Client: The target is a SUF system NifU family Fe-S cluster assembly protein from Alkaliphilus.

Target sequence: MDLNQLYSQVILEHYENSTHRREMEGDHICERGYSPLCGDDITLQVKFNKNIIEDVAFKGKGCAISQASTSMLIDLIKGKNVEEVLKLIDEFLKMIKKEDGDYEILEDAQILQGVSDFPARIKCAVLAWHTLKNIIVKQYEMSK

Starting minibinder: MISKRLRRYIKRKAKRLAKLFGGEEFARELARFVRSFEAEGIDDEEEFDRLTSEFAKSYDRRQA

Predicted starting complex, target first:
Amino acid sequence: MDLNQLYSQVILEHYENSTHRREMEGDHICERGYSPLCGDDITLQVKFNKNIIEDVAFKGKGCAISQASTSMLIDLIKGKNVEEVLKLIDEFLKMIKKEDGDYEILEDAQILQGVSDFPARIKCAVLAWHTLKNIIVKQYEMSK
Amino acid sequence: MISKRLRRYIKRKAKRLAKLFGGEEFARELARFVRSFEAEGIDDEEEFDRLTSEFAKSYDRRQA
């Protein structure tokens, strides 16, 4: 519960210098995540190779929390299979809700634990994670 | 009266907080909070951090 965690240079580095902020070429799936509360408007671009998330990029606008969270998510899950990714998303959401979990597997994203005491900022922090989960669920439901 | 050291600290922290929350309304309210704190003349970094945390939580609750 520390605003100093949110002042982290890790968050600012992801916000200012993410290599994942780009236009993805070739066939991919796009999904928009939008938060009317703060005006965050993040579009994820995801390329699947069977059950592997081969590449992810994002574009759009948002506060430093939402953009850094998106960048941290992509670093964490790129190249992993969808089952592992869904487990990581669930672990992140547990962390934000202050539920028991193994937060070390979240790498840089664990620093967003500091948003737990800021309910409106939680919506910024989780936006990309919910958007990616929706993409995965839709992709795997359609493949049945 | 607050020291030059504390003024620089306040300026740096306020800039970072404005980036974290985003938006013009937050920036305006933060500027008012900073001016009010500086006018009190309290040269105490820990008190600034404490009051800043209270300010940020209060703002966030109004949005939630």
């Amino acid at each position: 519960m520390d605003l100093n965690q949110l002042y982290s240079q890790v968050i600012l580095e992801h916000y200012e210098n993410s290599t994942h902020r780009r236009e993805m070429e070739g066939d991919h799936i796009c999904e928009r995540g939008y938060s009317p509360l703060c005006g965050d408007d993040i579009t994820l671009q995801v390329k699947f190779n069977k059950n592997i998330i081969e590449d992810v990029a994002f574009k759009g606008k948002g506060c430093a929390i939402s953009q850094a969270s998106t960048s941290m998510l992509i670093d964490l899950i790129k190249g992993k299979n969808v089952e592992e990714v869904l487990k990581l998303i669930d672990e992140f959401l547990k962390m934000i809700k202050k539920e028991d979990g193994d937060y070390e597997i979240l790498e840089d994203a664990q620093i967003l634990q500091g948003v737990s005491d800021f309910p409106a900022r939680i919506k910024c922090a989780v936006l990309a994670w919910h958007t990616l989960k929706n993409i995965i669920v839709k992709q795997y439901e359609m493949s049945k | 009266m607050i020291s030059k050291r504390l003024r620089r600290y306040i300026k740096r922290k306020a800039k970072r907080l404005a980036k974290l929350f985003g938006g013009e309304e937050f920036a305006r309210e933060l500027a008012r909070f900073v001016r009010s704190f500086e006018a009190e003349g309290i040269d105490d970094e820990e008190e600034f951090d404490r009051l800043t945390s209270e300010f940020a939580k209060s703002y966030d609750r109004r949005q939630a």

Consultant: All structures and binding effects here are computed estimates, untested by experiment.

Client: Would one expect the binder's K19P/D60N variant to bind less well than the starting design?

Consultant: Yes, weaker binding is expected. In helix 1, K19 forms a salt bridge with target E16 and a backbone hydrogen bond with target A64. In helix 3, D60 pairs with target R121. The variant has no reliable placement. Proline disrupts helices and asparagine lacks the charge, so either could be responsible.

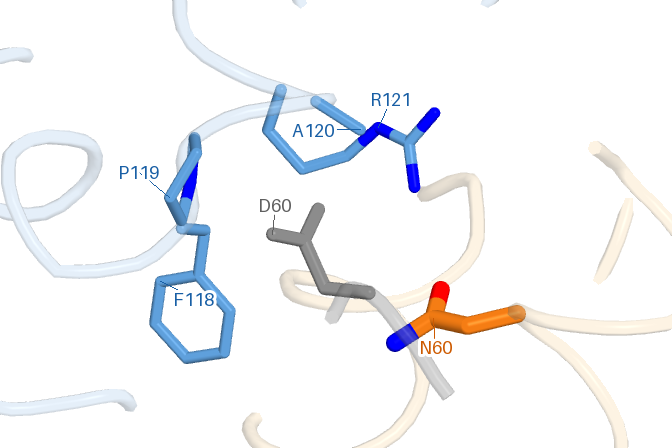
D60N, overlaid on the earlier design's pose near target F118, P119, A120 and R121, with the old side chain gray, the new orange and target residues blue. Only one of the repeated predictions is pictured each time, with dashes for its possible hydrogen bonds; the text follows the consensus of the predictions, so the two can differ.

Client: Predict the consequence of K13Y for target engagement.

Consultant: Weaker engagement is predicted. K13, in helix 1, hydrogen-bonds to target N4 and rests against target Y7. With tyrosine, the binder's position becomes uncertain. A rigid ring may fit poorly where a flexible chain lies.

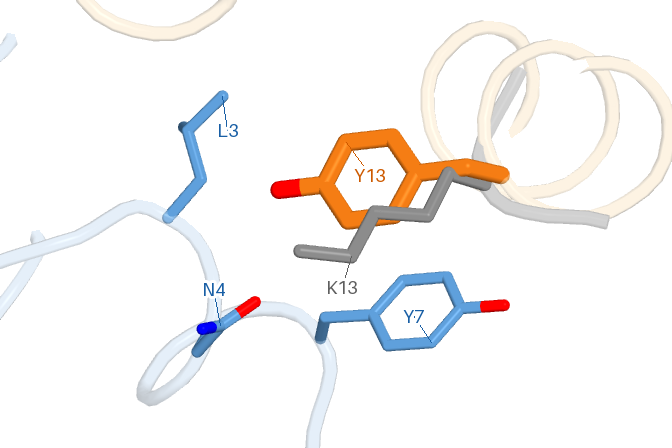
K13Y beside target L3, N4 and Y7.

Client: Choose one label for R16E: beneficial, detrimental or neutral.

Consultant: Neutral, by prediction. In helix 1, R16 lies against target Y7 and L12 and hydrogen-bonds to target Q9. Glutamate loses that bond but keeps the packing, suggesting that neither the bond nor the positive charge matters much. The starting design remains the current lead.

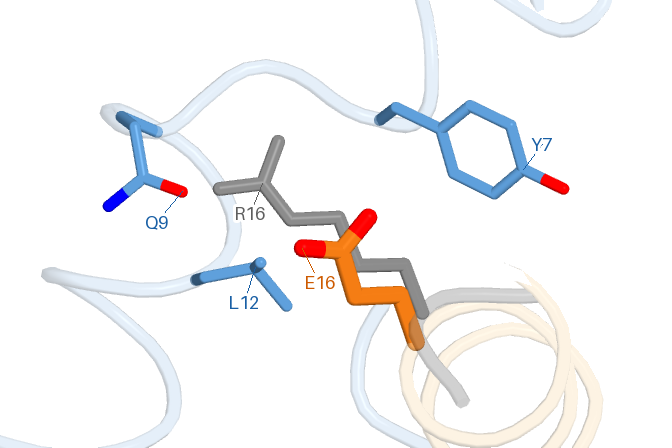
R16E with target Y7, Q9 and L12.

Client: What does F21Y/D60S do to binding?

Consultant: Predicted binding weakens. F21, in helix 1, nestles against target F118 and R121, which D60 also contacts. Tyrosine adds a hydroxyl, while serine gives up reach and charge. No dependable complex emerges, and the two effects cannot be separated.

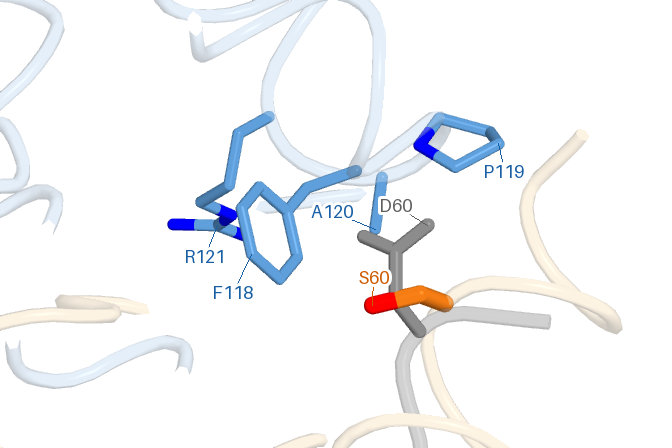
D60S near target F118, P119, A120 and R121.

Client: I need a binder at least as good as the current lead. Does R16F/D60N clear that bar?

Consultant: No, it is predicted to fall short. Phenylalanine could plausibly suit target Y7 and L12, but the variant also loses the charge facing target R121. With no trustworthy pose, this says little about phenylalanine itself.

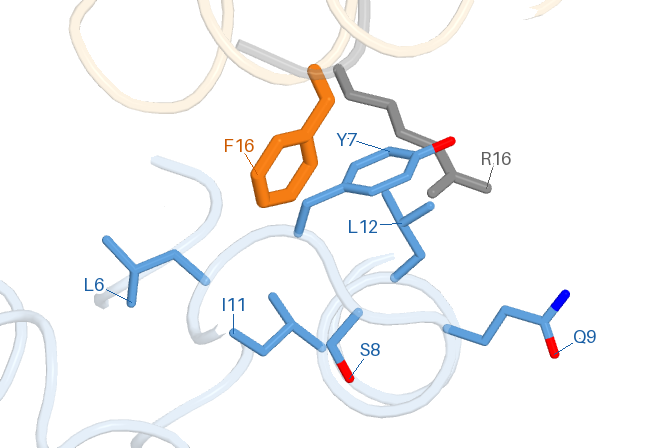
R16F among target L6, Y7, S8, Q9, I11 and L12.

Client: Is D60N alone bad news for binding?

Consultant: Yes, the prediction is bad news, and the docking is again uncertain. Besides its salt bridge, D60 touches target F118 and A120 and accepts hydrogen bonds from the backbone of target A120 and R121. Asparagine is nearly the same size, so the charged carboxylate seems to be what counts. This substitution could by itself explain both earlier pairs containing it.

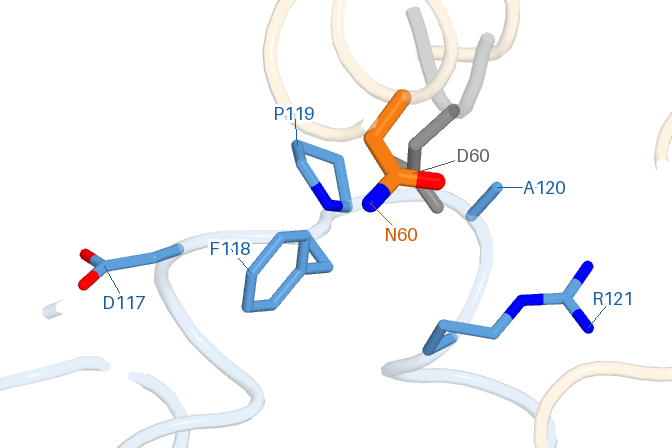
D60N alongside target D117, F118, P119, A120 and R121.

Client: Is L20F predicted to bind less well than the current lead?

Consultant: Yes, weaker binding is predicted. L20, in helix 1, fits among target L6, Y7 and I65. Phenylalanine is hydrophobic too, yet the variant finds no convincing position. The space may be too tight for its ring.

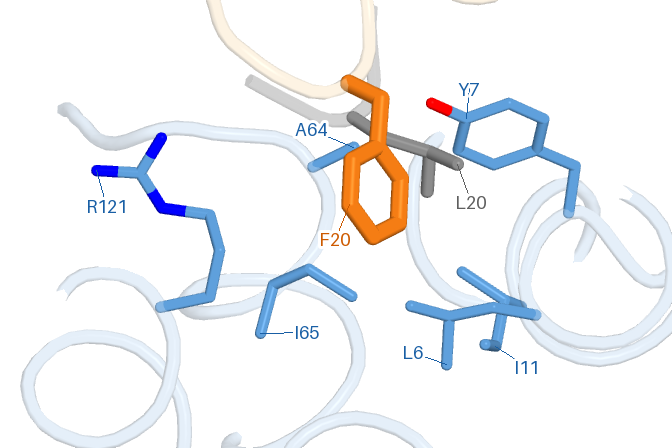
L20F amid target L6, Y7, I11, A64, I65 and R121.

Client: How should R16W affect engagement?

Consultant: Much stronger engagement is expected. Tryptophan gives up the bond to target Q9, keeps target Y7 and L12, and extends to target I11 and A64. It also hydrogen-bonds to the backbone of target L6. A broad ring with an NH donor appears well matched to this largely nonpolar patch. This variant becomes the current lead.

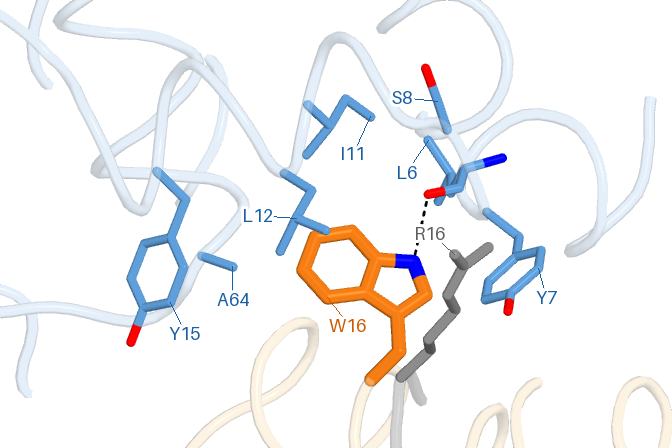
R16W with target L6, Y7, S8, I11, L12, Y15 and A64.

Client: Is K13R beneficial, detrimental or neutral?

Consultant: Detrimental, as modeled. Lysine's hydrogen bond to target N4 disappears, and arginine only grazes target L3 and N4. The binder's A64 gains contact with target P119, but W16 loses target A64. Arginine keeps the charge yet seems to sit less well in this design.

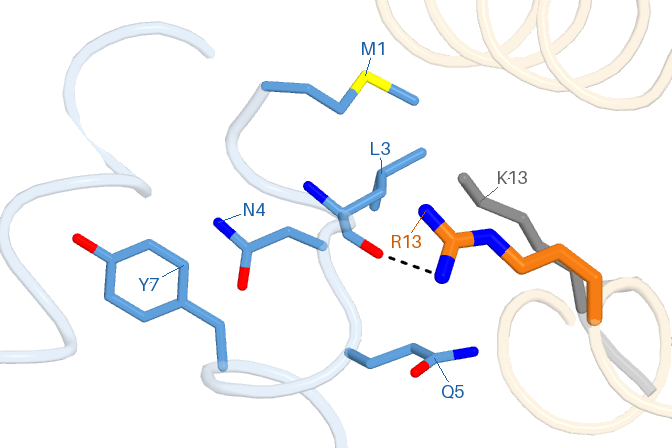
K13R near target M1, L3, N4, Q5 and Y7.

Client: What consequence does K57H have for binding?

Consultant: Computed binding becomes stronger. K57, in helix 3, leans on target F118. Histidine keeps that contact, adds target D117 and hydrogen-bonds to its backbone, while the binder's A56 now meets target L3. A compact polar ring may offer both packing and a well-placed donor. K57H joins R16W in the current lead.

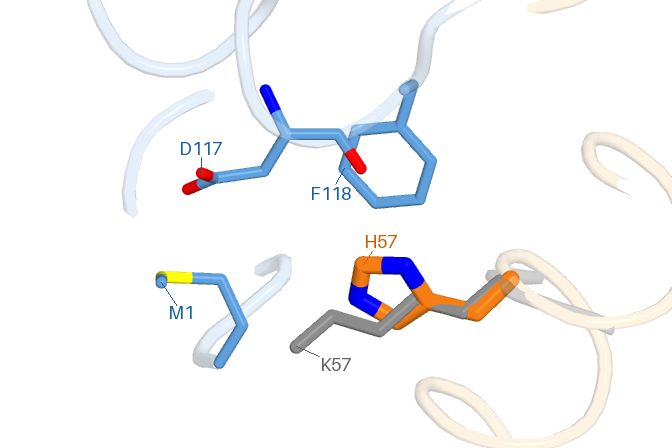
K57H beside target M1, D117 and F118.

Client: Does F21L at least match the current lead?

Consultant: No, it is predicted to fall far short, without a reliable bound arrangement. Leucine stays hydrophobic but lacks the flat aromatic face that F21 presents to target F118 and R121, so shape probably matters.

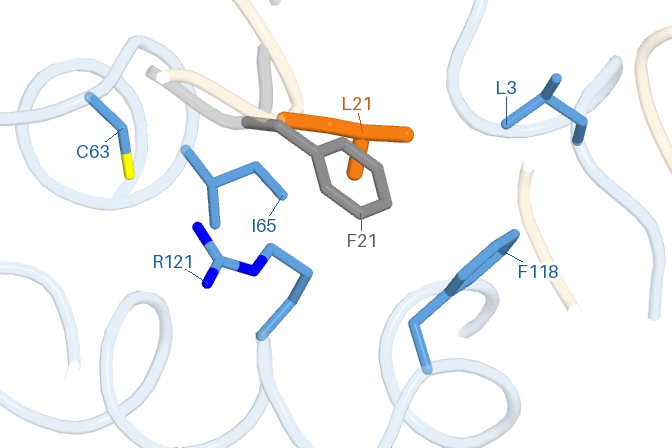
F21L with target L3, C63, I65, F118 and R121.

Client: Is W16L/S53I bad news?

Consultant: Yes, very bad news in the prediction. Leucine keeps target Y7 and L12 but loses target I11, A64 and the L6 backbone bond. In helix 3, isoleucine makes firm contact with target L3, which serine only skims. Elsewhere, binder K13 and L20 gain target Y7, while binder A56 loses target L3 and binder Q63 loses target L37. Removing tryptophan is the likelier cause, though neither substitution is isolated.

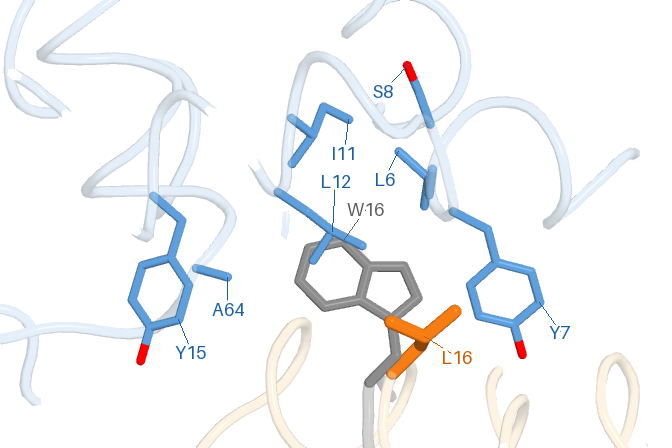
W16L among target L6, Y7, S8, I11, L12, Y15 and A64.

Client: Would one expect L17T/D60Y to bind less well than the current lead?

Consultant: Yes, far weaker binding is expected, and the placement is uncertain. L17, in helix 1, covers target L3, and threonine is smaller and more polar. Tyrosine puts a bulky neutral ring where the carboxylate meets target R121. Either could do harm.

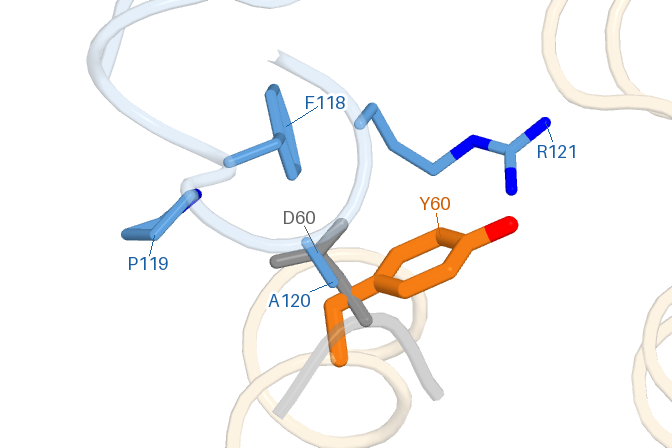
D60Y near target F118, P119, A120 and R121.

Client: Predict the effect of L17P on engagement.

Consultant: Much weaker engagement is predicted, with no dependable pose. Proline removes the leucine side chain facing target L3 and may also kink helix 1, so the loss need not reflect that contact alone.

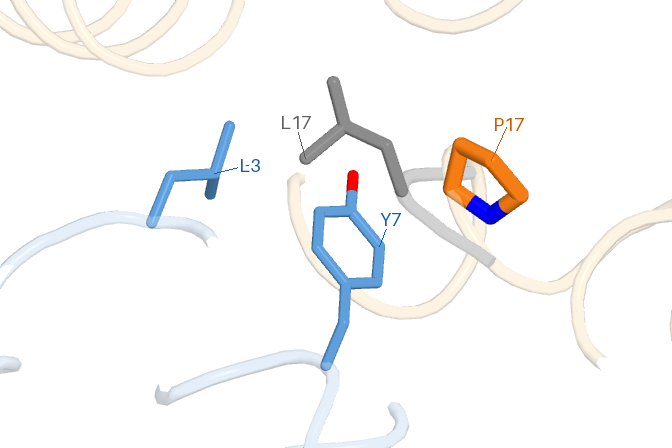
L17P beside target L3 and Y7.

Client: Which label fits F21H: beneficial, detrimental or neutral?

Consultant: Strongly detrimental, by prediction, and the binder has no settled position. Histidine offers target F118 and R121 a ring, but a smaller, more polar one. Together with the leucine result, this suggests a need for a side chain both aromatic and hydrophobic.

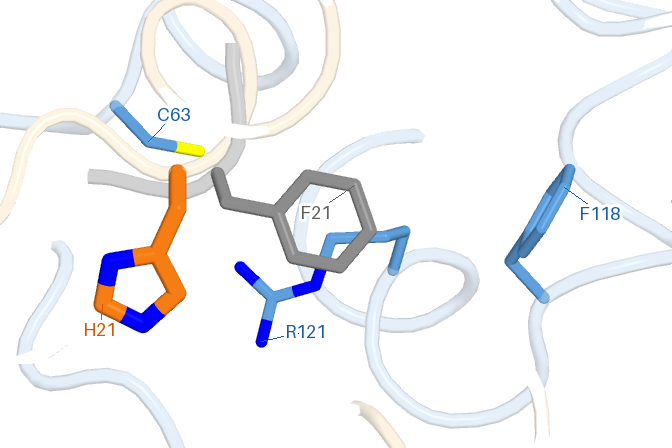
F21H with target C63, F118 and R121.

Client: What does K13R/T52I do to binding?

Consultant: Predicted binding strengthens. In place of lysine's bond to target N4, R13 lies against target Y7 and makes a backbone hydrogen bond to it. In helix 3, T52 only brushes target L3, and isoleucine brushes target L3 and Y7. K13R alone fares worse in the earlier design lacking H57, so arginine's effect may depend on I52, H57 or both. Both substitutions enter the current lead.

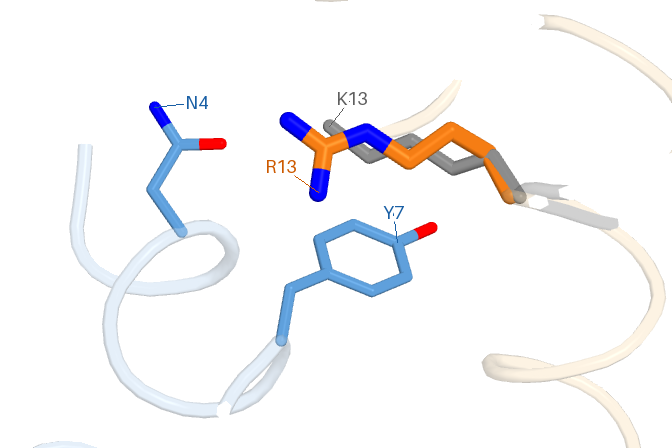
K13R near target N4 and Y7.

Client: Is R12E/Y59F at least as good as the current lead?

Consultant: Yes, it is predicted to roughly match it. Binder position 12 has no persistent target contact with either charge, and either ring at position 59 only skims target R121. That peripheral placement probably explains the tolerance. Neither substitution is kept.

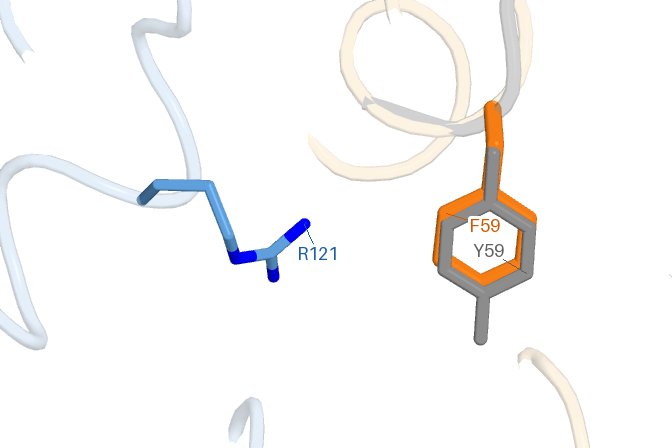
Y59F beside target R121.

Client: Which design is best overall?

Consultant: The one carrying K13R/R16W/T52I/K57H. It has a confidently modeled interface and is predicted to bind far better than the start.

Final sequence: MISKRLRRYIKRRAKWLAKLFGGEEFARELARFVRSFEAEGIDDEEEFDRLISEFAHSYDRRQA

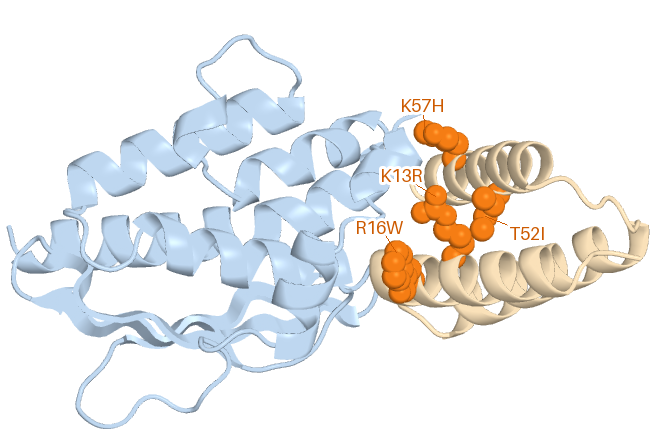
The final complex, with the target pale blue, the binder pale orange and side chains differing from the start as orange spheres.

Client: What does this target want from a binder?

Consultant: The predictions favor nonpolar packing from helix 1 and precise polar contacts from helix 3. On helix 1, they favor tryptophan at 16 against target Y7 and L12, although its additional contacts do not persist in the final model. They also favor leucine at 17 by target L3, leucine at 20 by target L6 and I65, and phenylalanine at 21 against target F118 and R121. K19 retains its salt bridge to target E16, and arginine at 13 is favored only alongside I52 and H57.

On helix 3, they favor histidine at 57 for target D117 and F118, and aspartate at 60 for target R121 and the neighboring backbone. Binder Q63 also hydrogen-bonds to target R121.

They argue against proline in helix 1, tyrosine at 13, phenylalanine at 20, leucine or histidine at 21, and removing the charge at 60.